Target, a DUF5666 domain-containing protein from a Dehalococcoidia bacterium: MSIVAVALIFGSYCGGDSGETGVSEGVFEGLITSVEVRTLLDLESIEVTDDAGTSLVFHAGGQRFVEFTPSHVREHMLQGLGVIVTYRKLDDGTLYIVTIRDRPR

Starting binder, a nanobody numbered sequentially along its chain: QVQLQESGGGLVQPGGSLRLSCAASGSTSNILRSGWYRQAPGKQREQVATIDSGGTLNYADSVKGRFTISRDNAKNTVYLQMNSLKPEDTAVYYCNAFQQVTGTAEKVSWGQGTQVTVSS

Computed backbone of the complex, before any changes:
């Protein structure tokens, strides 16, 4: 049985008219196993690999993450520290980072 | 593109010794640093010992004088000799390899781990 993590949005959500496009959101946690940088301060993308061995690539999309700079990501890679990524999935399947935070423990 | 396989774990009495091996296969020529790490239940993974491509060694304070990291480049294998083992050394031991894939891309590969249990 595969465990599928699905981000649940307010099921009876009525009235939060945000004007969001038809993208989906998700949550994925694991170890950072690869990084591509755009600049010394900006990520291009990260690869995160979960405990089952599934790897997904998440793109920064031009965003700058103050606490997850390239050097901080490298530290996580070298130490084996886990992260939790919330992401948007676009119609073409591309995954963009919304947030990155430390996995407890 | 590196695959790592640990071996050599097991059950040992306090004061005993074990030798762990981490055999690498695949594209091993761009490894900048290899290391041994350990993780006890409920704790974060911690660095035990590292060896870089220039031969520089680093050890956690808790293992200095008892553990030795070494490398055999001909066999693409990194070793951890563990002497004077203590119950607090009980953990799953992982090896890793850190690679600079391009000037802007970095990757770490981890083994699946080998259990070391030091029974009191």
């Amino acid at each position: 049985m595969s465990i599928v993590a699905v981000a649940l949005i307010f099921g009876s959500y009525c009235g939060g008219d945000s004007g969001e496009t038809g993208v989906s959101e998700g949550v994925f946690e694991g170890l950072i196993t690869s990084v591509e940088v755009r600049t010394l301060l900006d990520l291009e993308s990260i690869e995160v690999t979960d405990d089952a061995g599934t790897s997904l690539v998440f793109h920064a999309g031009g965003q700058r993450f103050v606490e997850f700079t390239p050097s901080h990501v490298r530290e996580h890679m070298l130490q084996g520290l886990g992260v939790i990524v919330t992401y948007r999935k676009l119609d073409d399947g591309t995954l963009y980072i919304v947030t990155i935070r430390d996995r407890p423990r | 593109q590196v695959q790592l396989q640990e071996s050599g774990g097991g059950l040992v009495q306090p004061g005993g010794s074990l030798r762990l091996s981490c055999a690498a296969s695949g594209s091993t020529s761009n490894i900048l640093r290899s290391g041994w790490y350990r993780q006890a239940p409920g704790k974060q993974r911690e660095q035990v010992a590292t060896i870089d491509s220039g031969g520089t060694l680093n050890y956690a304070d808790s293992v200095k004088g008892r553990f030795t990291i070494s490398r055999d480049n001909a066999k693409n294998t990194v070793y951890l000799q563990m002497n004077s083992l203590k119950p607090e050394d009980t953990a799953v031991y992982y090896c890793n390899a850190f690679q600079q894939v391009t000037g802007t891309a970095e990757k770490v590969s981890w083994g699946q781990g080998t259990q070391v249990t030091v029974s009191s």

The target's site combines strand residues I32 to V37 and E47, helix residues R74, M77, L78 and Q79, and loop residues G80 and R105. The binder's CDR3 pairs backbone to backbone with the strand, while its R33, Y37 and F98 rest against the helix.

All structures and binding outcomes here are computed, with no experiment behind them. Each candidate modifies the reference, the best design so far. Residues belong to the binder unless marked as the target's.

## Candidate 1

What would you expect from R33Y, T104I and A105W?

Result: Much weaker binding is expected. W105 covers target S34 to E36, but I104 cannot keep threonine's hydrogen bond to target E36. In CDR1, Y33 loses hold of target L78, and E106's backbone bond to target S34 also goes.

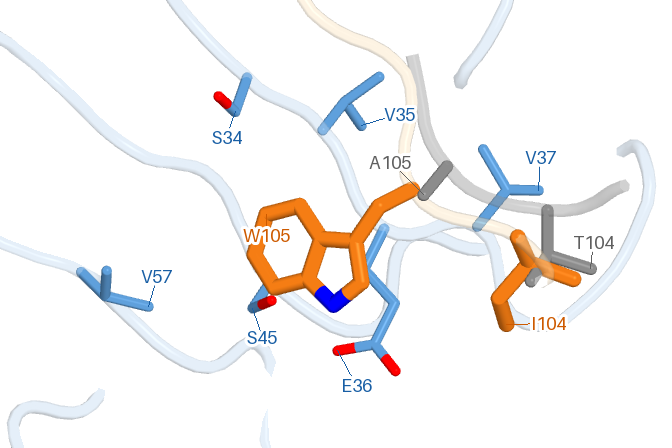
T104I and A105W beside target S34 to V37, with old side chains gray, new ones orange and target residues blue. In every panel, a dashed line is a polar contact in that particular model; some don't hold up in repeat predictions, and the text doesn't count them.

## Candidate 2

After R33K and E106P, does predicted binding go down?

Result: Yes, it is predicted to fall sharply. E106 formed a salt bridge with target R74 and paired with target V35; now no reliable binding position emerges. Proline lacks a backbone NH, which may disrupt that pairing.

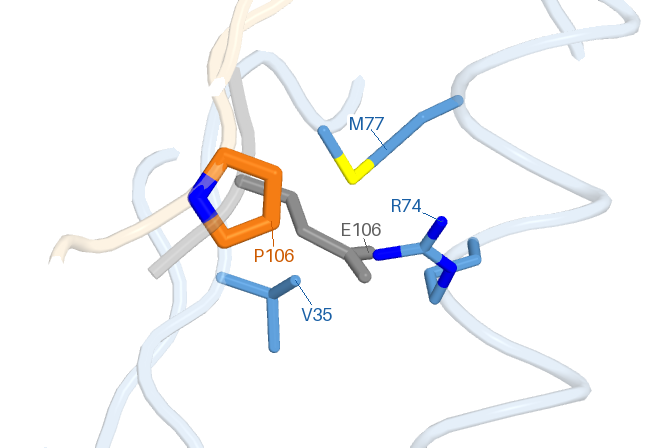
E106P near target V35, R74 and M77.

## Candidate 3

Would one anticipate poorer predicted binding with R33H, F98I and E106G?

Result: Yes, far weaker binding is predicted. All three original residues touched the target helix, and the variant's placement is uncertain. Glycine removes the side chain that met target R74 and may make CDR3 too flexible.

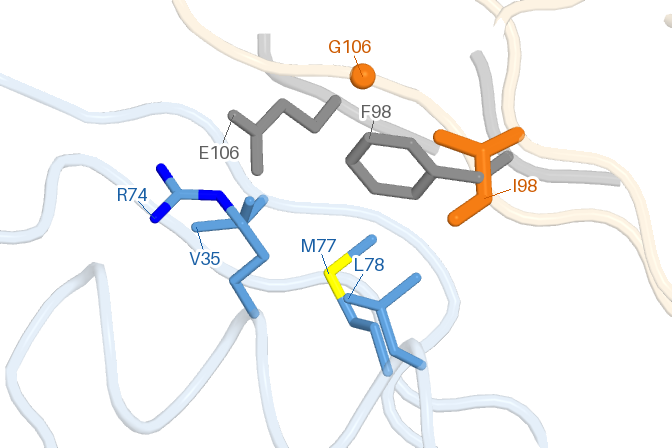
E106G and F98I, overlaid on the reference pose, near target V35, R74, M77 and L78.

## Candidate 4

Is the F98P, T102D variant predicted to be a poorer binder?

Result: Yes, a much poorer one in the prediction. F98 lay against target R74 and L78; proline reaches only the latter, and Y37 stops packing there. Position 102 makes no lasting contact either way, so suspicion falls on proline.

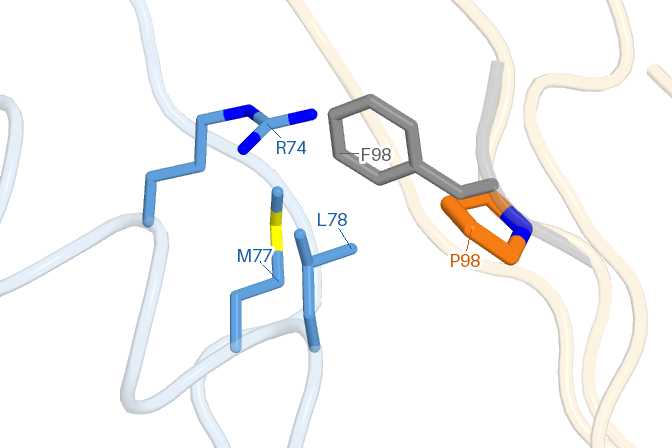
F98P near target R74, M77 and L78.

## Candidate 5

Do T104Y and K107H improve modelled binding?

Result: No, the predicted effect is roughly neutral. Y104 keeps the pairing with target V37 but drops the hydrogen bond to target E36. H107 trades a salt bridge with target E47 for hydrogen bonds to target T33 and S34, possibly offsetting the losses.

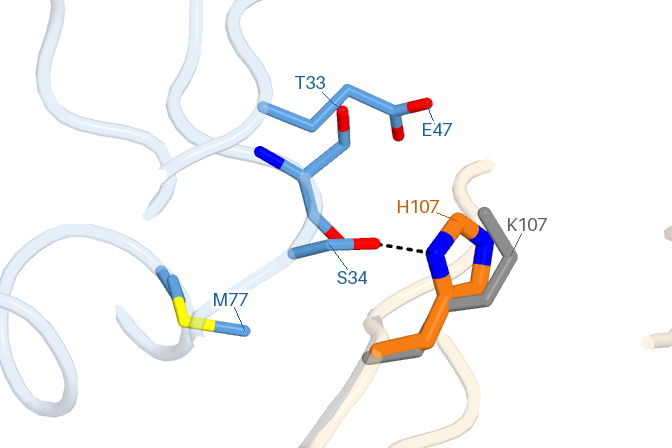
K107H near target T33, S34 and E47.

## Candidate 6

What is the computed verdict on T102Y and V108H: tighter, looser or the same?

Result: Much looser, as modelled. V108 nestled between target T33 and M77; histidine packs against target M77 and L78 instead, and F98 loses its helix contacts. The larger, polar ring may crowd its neighbour. Y102 stays clear of the target.

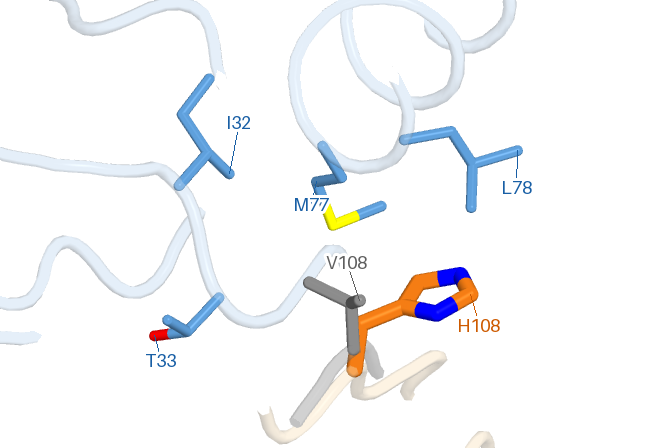
V108H near target T33, M77 and L78.

## Candidate 7

What would you expect from A105K and V108I?

Result: Stronger binding is expected, and this becomes the reference. Where alanine only grazed the strand, K105 rests against the target's acidic E36. I108 keeps valine's contacts with target T33 and M77, perhaps filling the space better with its extra carbon. Neither change can be credited alone.

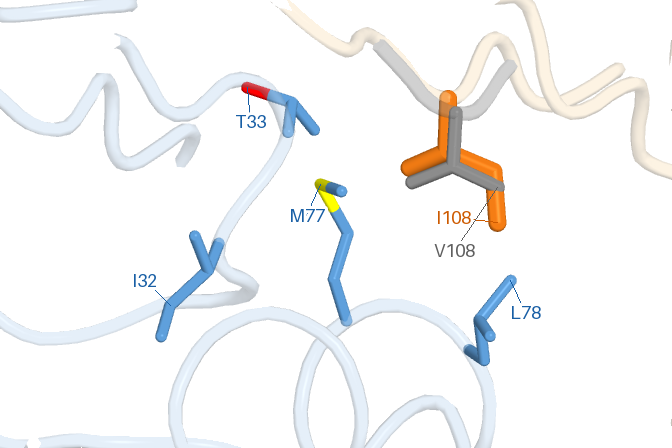
V108I near target T33, M77 and L78.

## Candidate 8

Does computed binding go down after R33K, F98M and I108L?

Result: Yes, it is predicted to drop. M98 keeps target M77 and L78 but loses phenylalanine's contact with target R74. K33, like arginine, only brushes target L78. L108 keeps isoleucine's partners, though its different branching may fit less snugly.

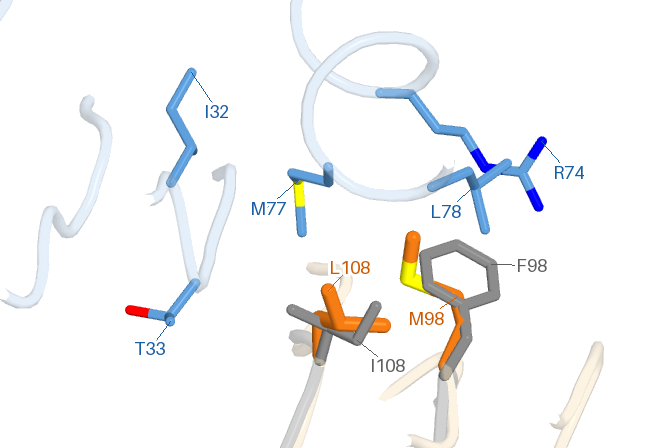
I108L and F98M near target T33, R74, M77 and L78.

## Candidate 9

Would one anticipate lower predicted affinity with F98L, K105E and I108N?

Result: Yes, much weaker binding is predicted. L98 retains phenylalanine's partners. E105 hydrogen-bonds to target S34 but brings negative charge close to target E36. N108 bonds to target M77's backbone yet stops packing on target T33. Repulsion and lost hydrophobic contact may both contribute.

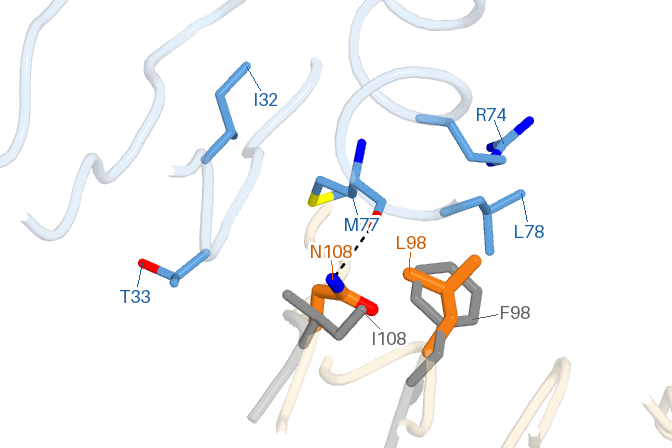
I108N and F98L near target T33, R74, M77 and L78.

## Candidate 10

Is the R33V, E106Q variant expected to be a poorer binder?

Result: No, it is predicted to be equivalent. V33 settles against target L78, which arginine only skimmed. Q106 still lies along target R74, with a hydrogen bond replacing the salt bridge, suggesting that the charge is dispensable.

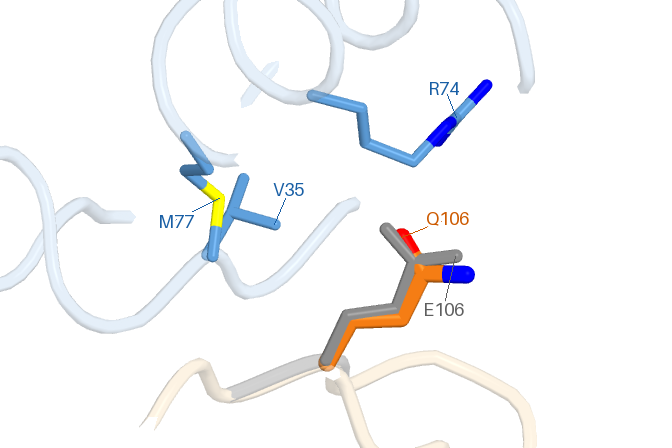
E106Q near target V35 and R74.

## Candidate 11

Do R33Q, T56I and E106L improve predicted binding?

Result: No, computed binding is about level. Q33 remains marginal, and position 56 in CDR2 stays off the target. L106 gives up the salt bridge but keeps the backbone bonds and packs against target V35 and R74, so nonpolar contact apparently serves too.

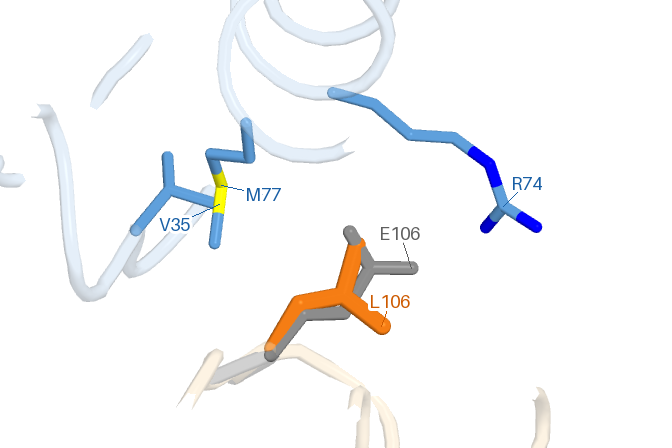
E106L near target V35 and R74.

## Candidate 12

Is modelled binding tighter, looser or the same with R33V and E106S?

Result: Looser, by prediction. V33 again meets target L78, and S106 keeps the backbone bonds but loses target R74 altogether. Only position 106 differs from candidate 10, so serine is probably too short.

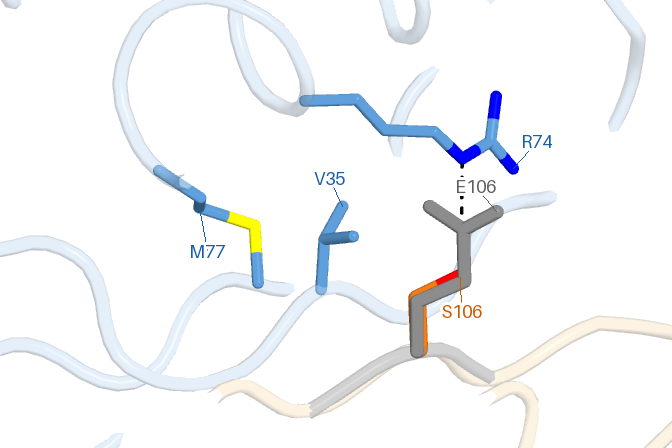
E106S near target V35 and R74.

## Candidate 13

What would you expect from R33K, K105T and I108N?

Result: Far weaker binding is expected. K33 hardly reaches target L78, and T105 lacks lysine's packing on target E36. N108 again exchanges packing on target T33 for a bond to target M77's backbone. With no acid at 105 this time, the case against a polar 108 grows.

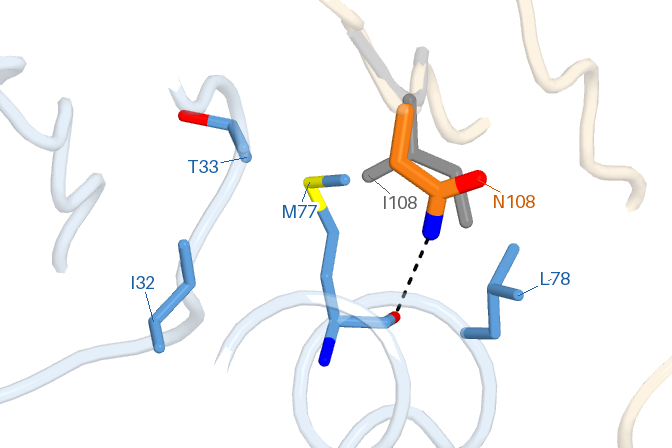
I108N near target T33 and M77.

## Candidate 14

After R33I and T104N, does predicted binding go down?

Result: No, it stays roughly level in the model. I33 makes fuller contact with target L78. N104 loses the hydrogen bond to target E36 but remains paired with target V37. The effects may cancel, or both may be small.

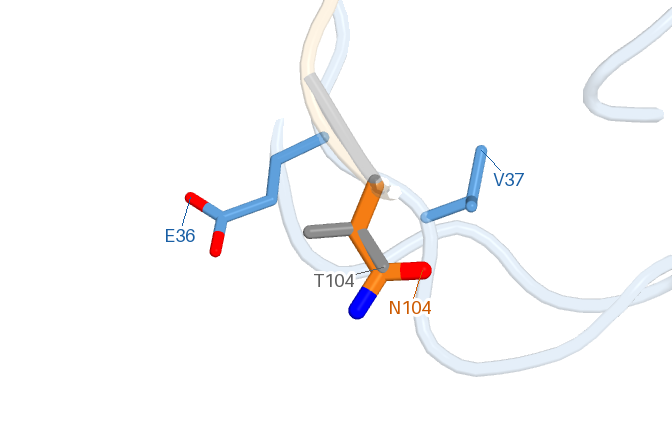
T104N near target E36 and V37.

## Candidate 15

Would one anticipate poorer computed binding with R33I, F98L and K107R?

Result: No, better binding is predicted, and this becomes the reference. I33 packs on target L78, L98 keeps target R74 and L78 while releasing M77, and R107 preserves the salt bridge with target E47.

Nearby, I108 now reaches target L78, N96 hydrogen-bonds to that residue's backbone, and Q47 bonds to target Q79. The smaller leucine may let the helix sit closer, though no variant isolates its effect.

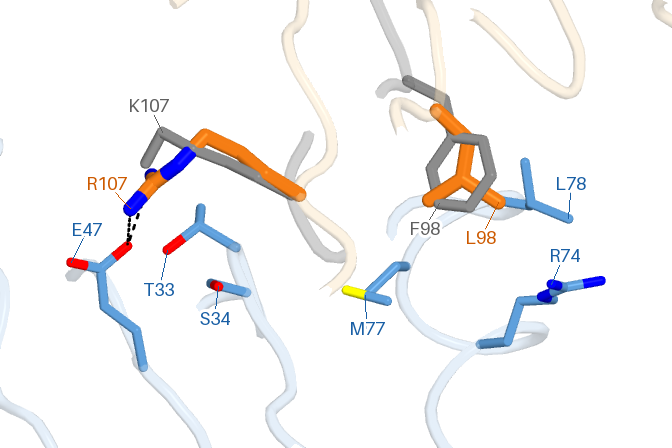
F98L and K107R near target S34, E47, R74 and L78.

## Candidate 16

Is the I33L, L98M, E106G variant modelled as a poorer binder?

Result: Yes, it is predicted to be far poorer. The original residues held target L78, R74 and V35, and the variant finds no dependable placement. As in candidate 3, glycine at 106 is a plausible cause.

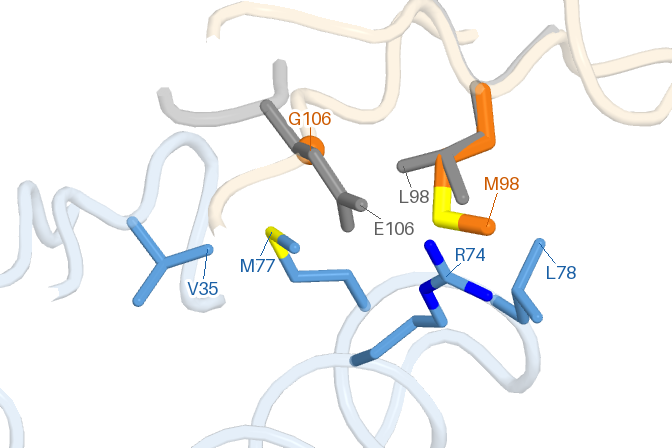
E106G and L98M, overlaid on the reference pose, near target V35, R74 and L78.

## Candidate 17

Do N96S, K105R and I108V improve computed binding?

Result: No, predicted binding is much worse. R105 gains a salt bridge with target E36, but the shorter S96 and V108 both lose target L78, and W110 slips off target Q79. The grip on the helix seems to matter more than the added charge pair.

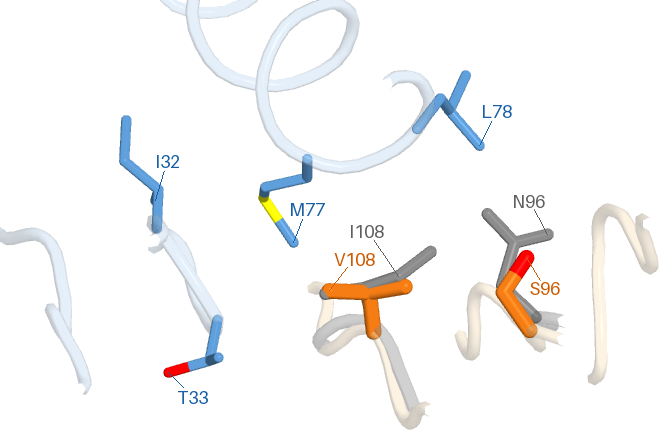
I108V and N96S near target T33, M77 and L78.

## What this target favors

Candidate 15 is the best design, carrying A105K and V108I forward alongside R33I, F98L and K107R. Its modelled interface is confident, and its predicted binding far exceeds the starting binder's.

Final sequence: QVQLQESGGGLVQPGGSLRLSCAASGSTSNILISGWYRQAPGKQREQVATIDSGGTLNYADSVKGRFTISRDNAKNTVYLQMNSLKPEDTAVYYCNALQQVTGTKERISWGQGTQVTVSS

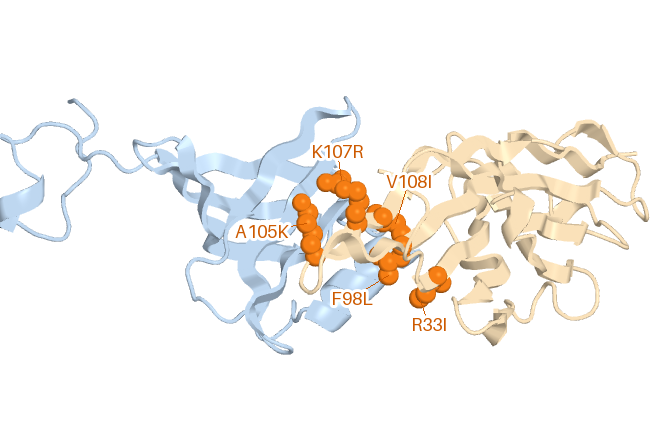
The final complex, with the target pale blue, the binder pale orange and side chains that differ from the start as orange spheres.

The predictions favor a CDR3 that pairs with target V37, V35 and T33 through positions 104, 106 and 108. Position 104 tolerates threonine, tyrosine or asparagine. Position 106 needs enough length to reach target R74, as glutamate, glutamine and leucine have. Lysine at 105 and arginine at 107 suit the acidic target E36 and E47.

On the helix, they favor hydrophobic side chains around target L78: isoleucine at 33, leucine or phenylalanine at 98, and isoleucine at 108, which also contacts target T33 and M77. Y37, Q47 and N96 supply hydrogen bonds, and W110 covers target Q79 and G80.

Although changes always came in combination, the predictions argue against glycine, proline or serine at 106, proline at 98 and polar residues at 108. An acid at 105 or a shorter side chain at 96 also looks unpromising.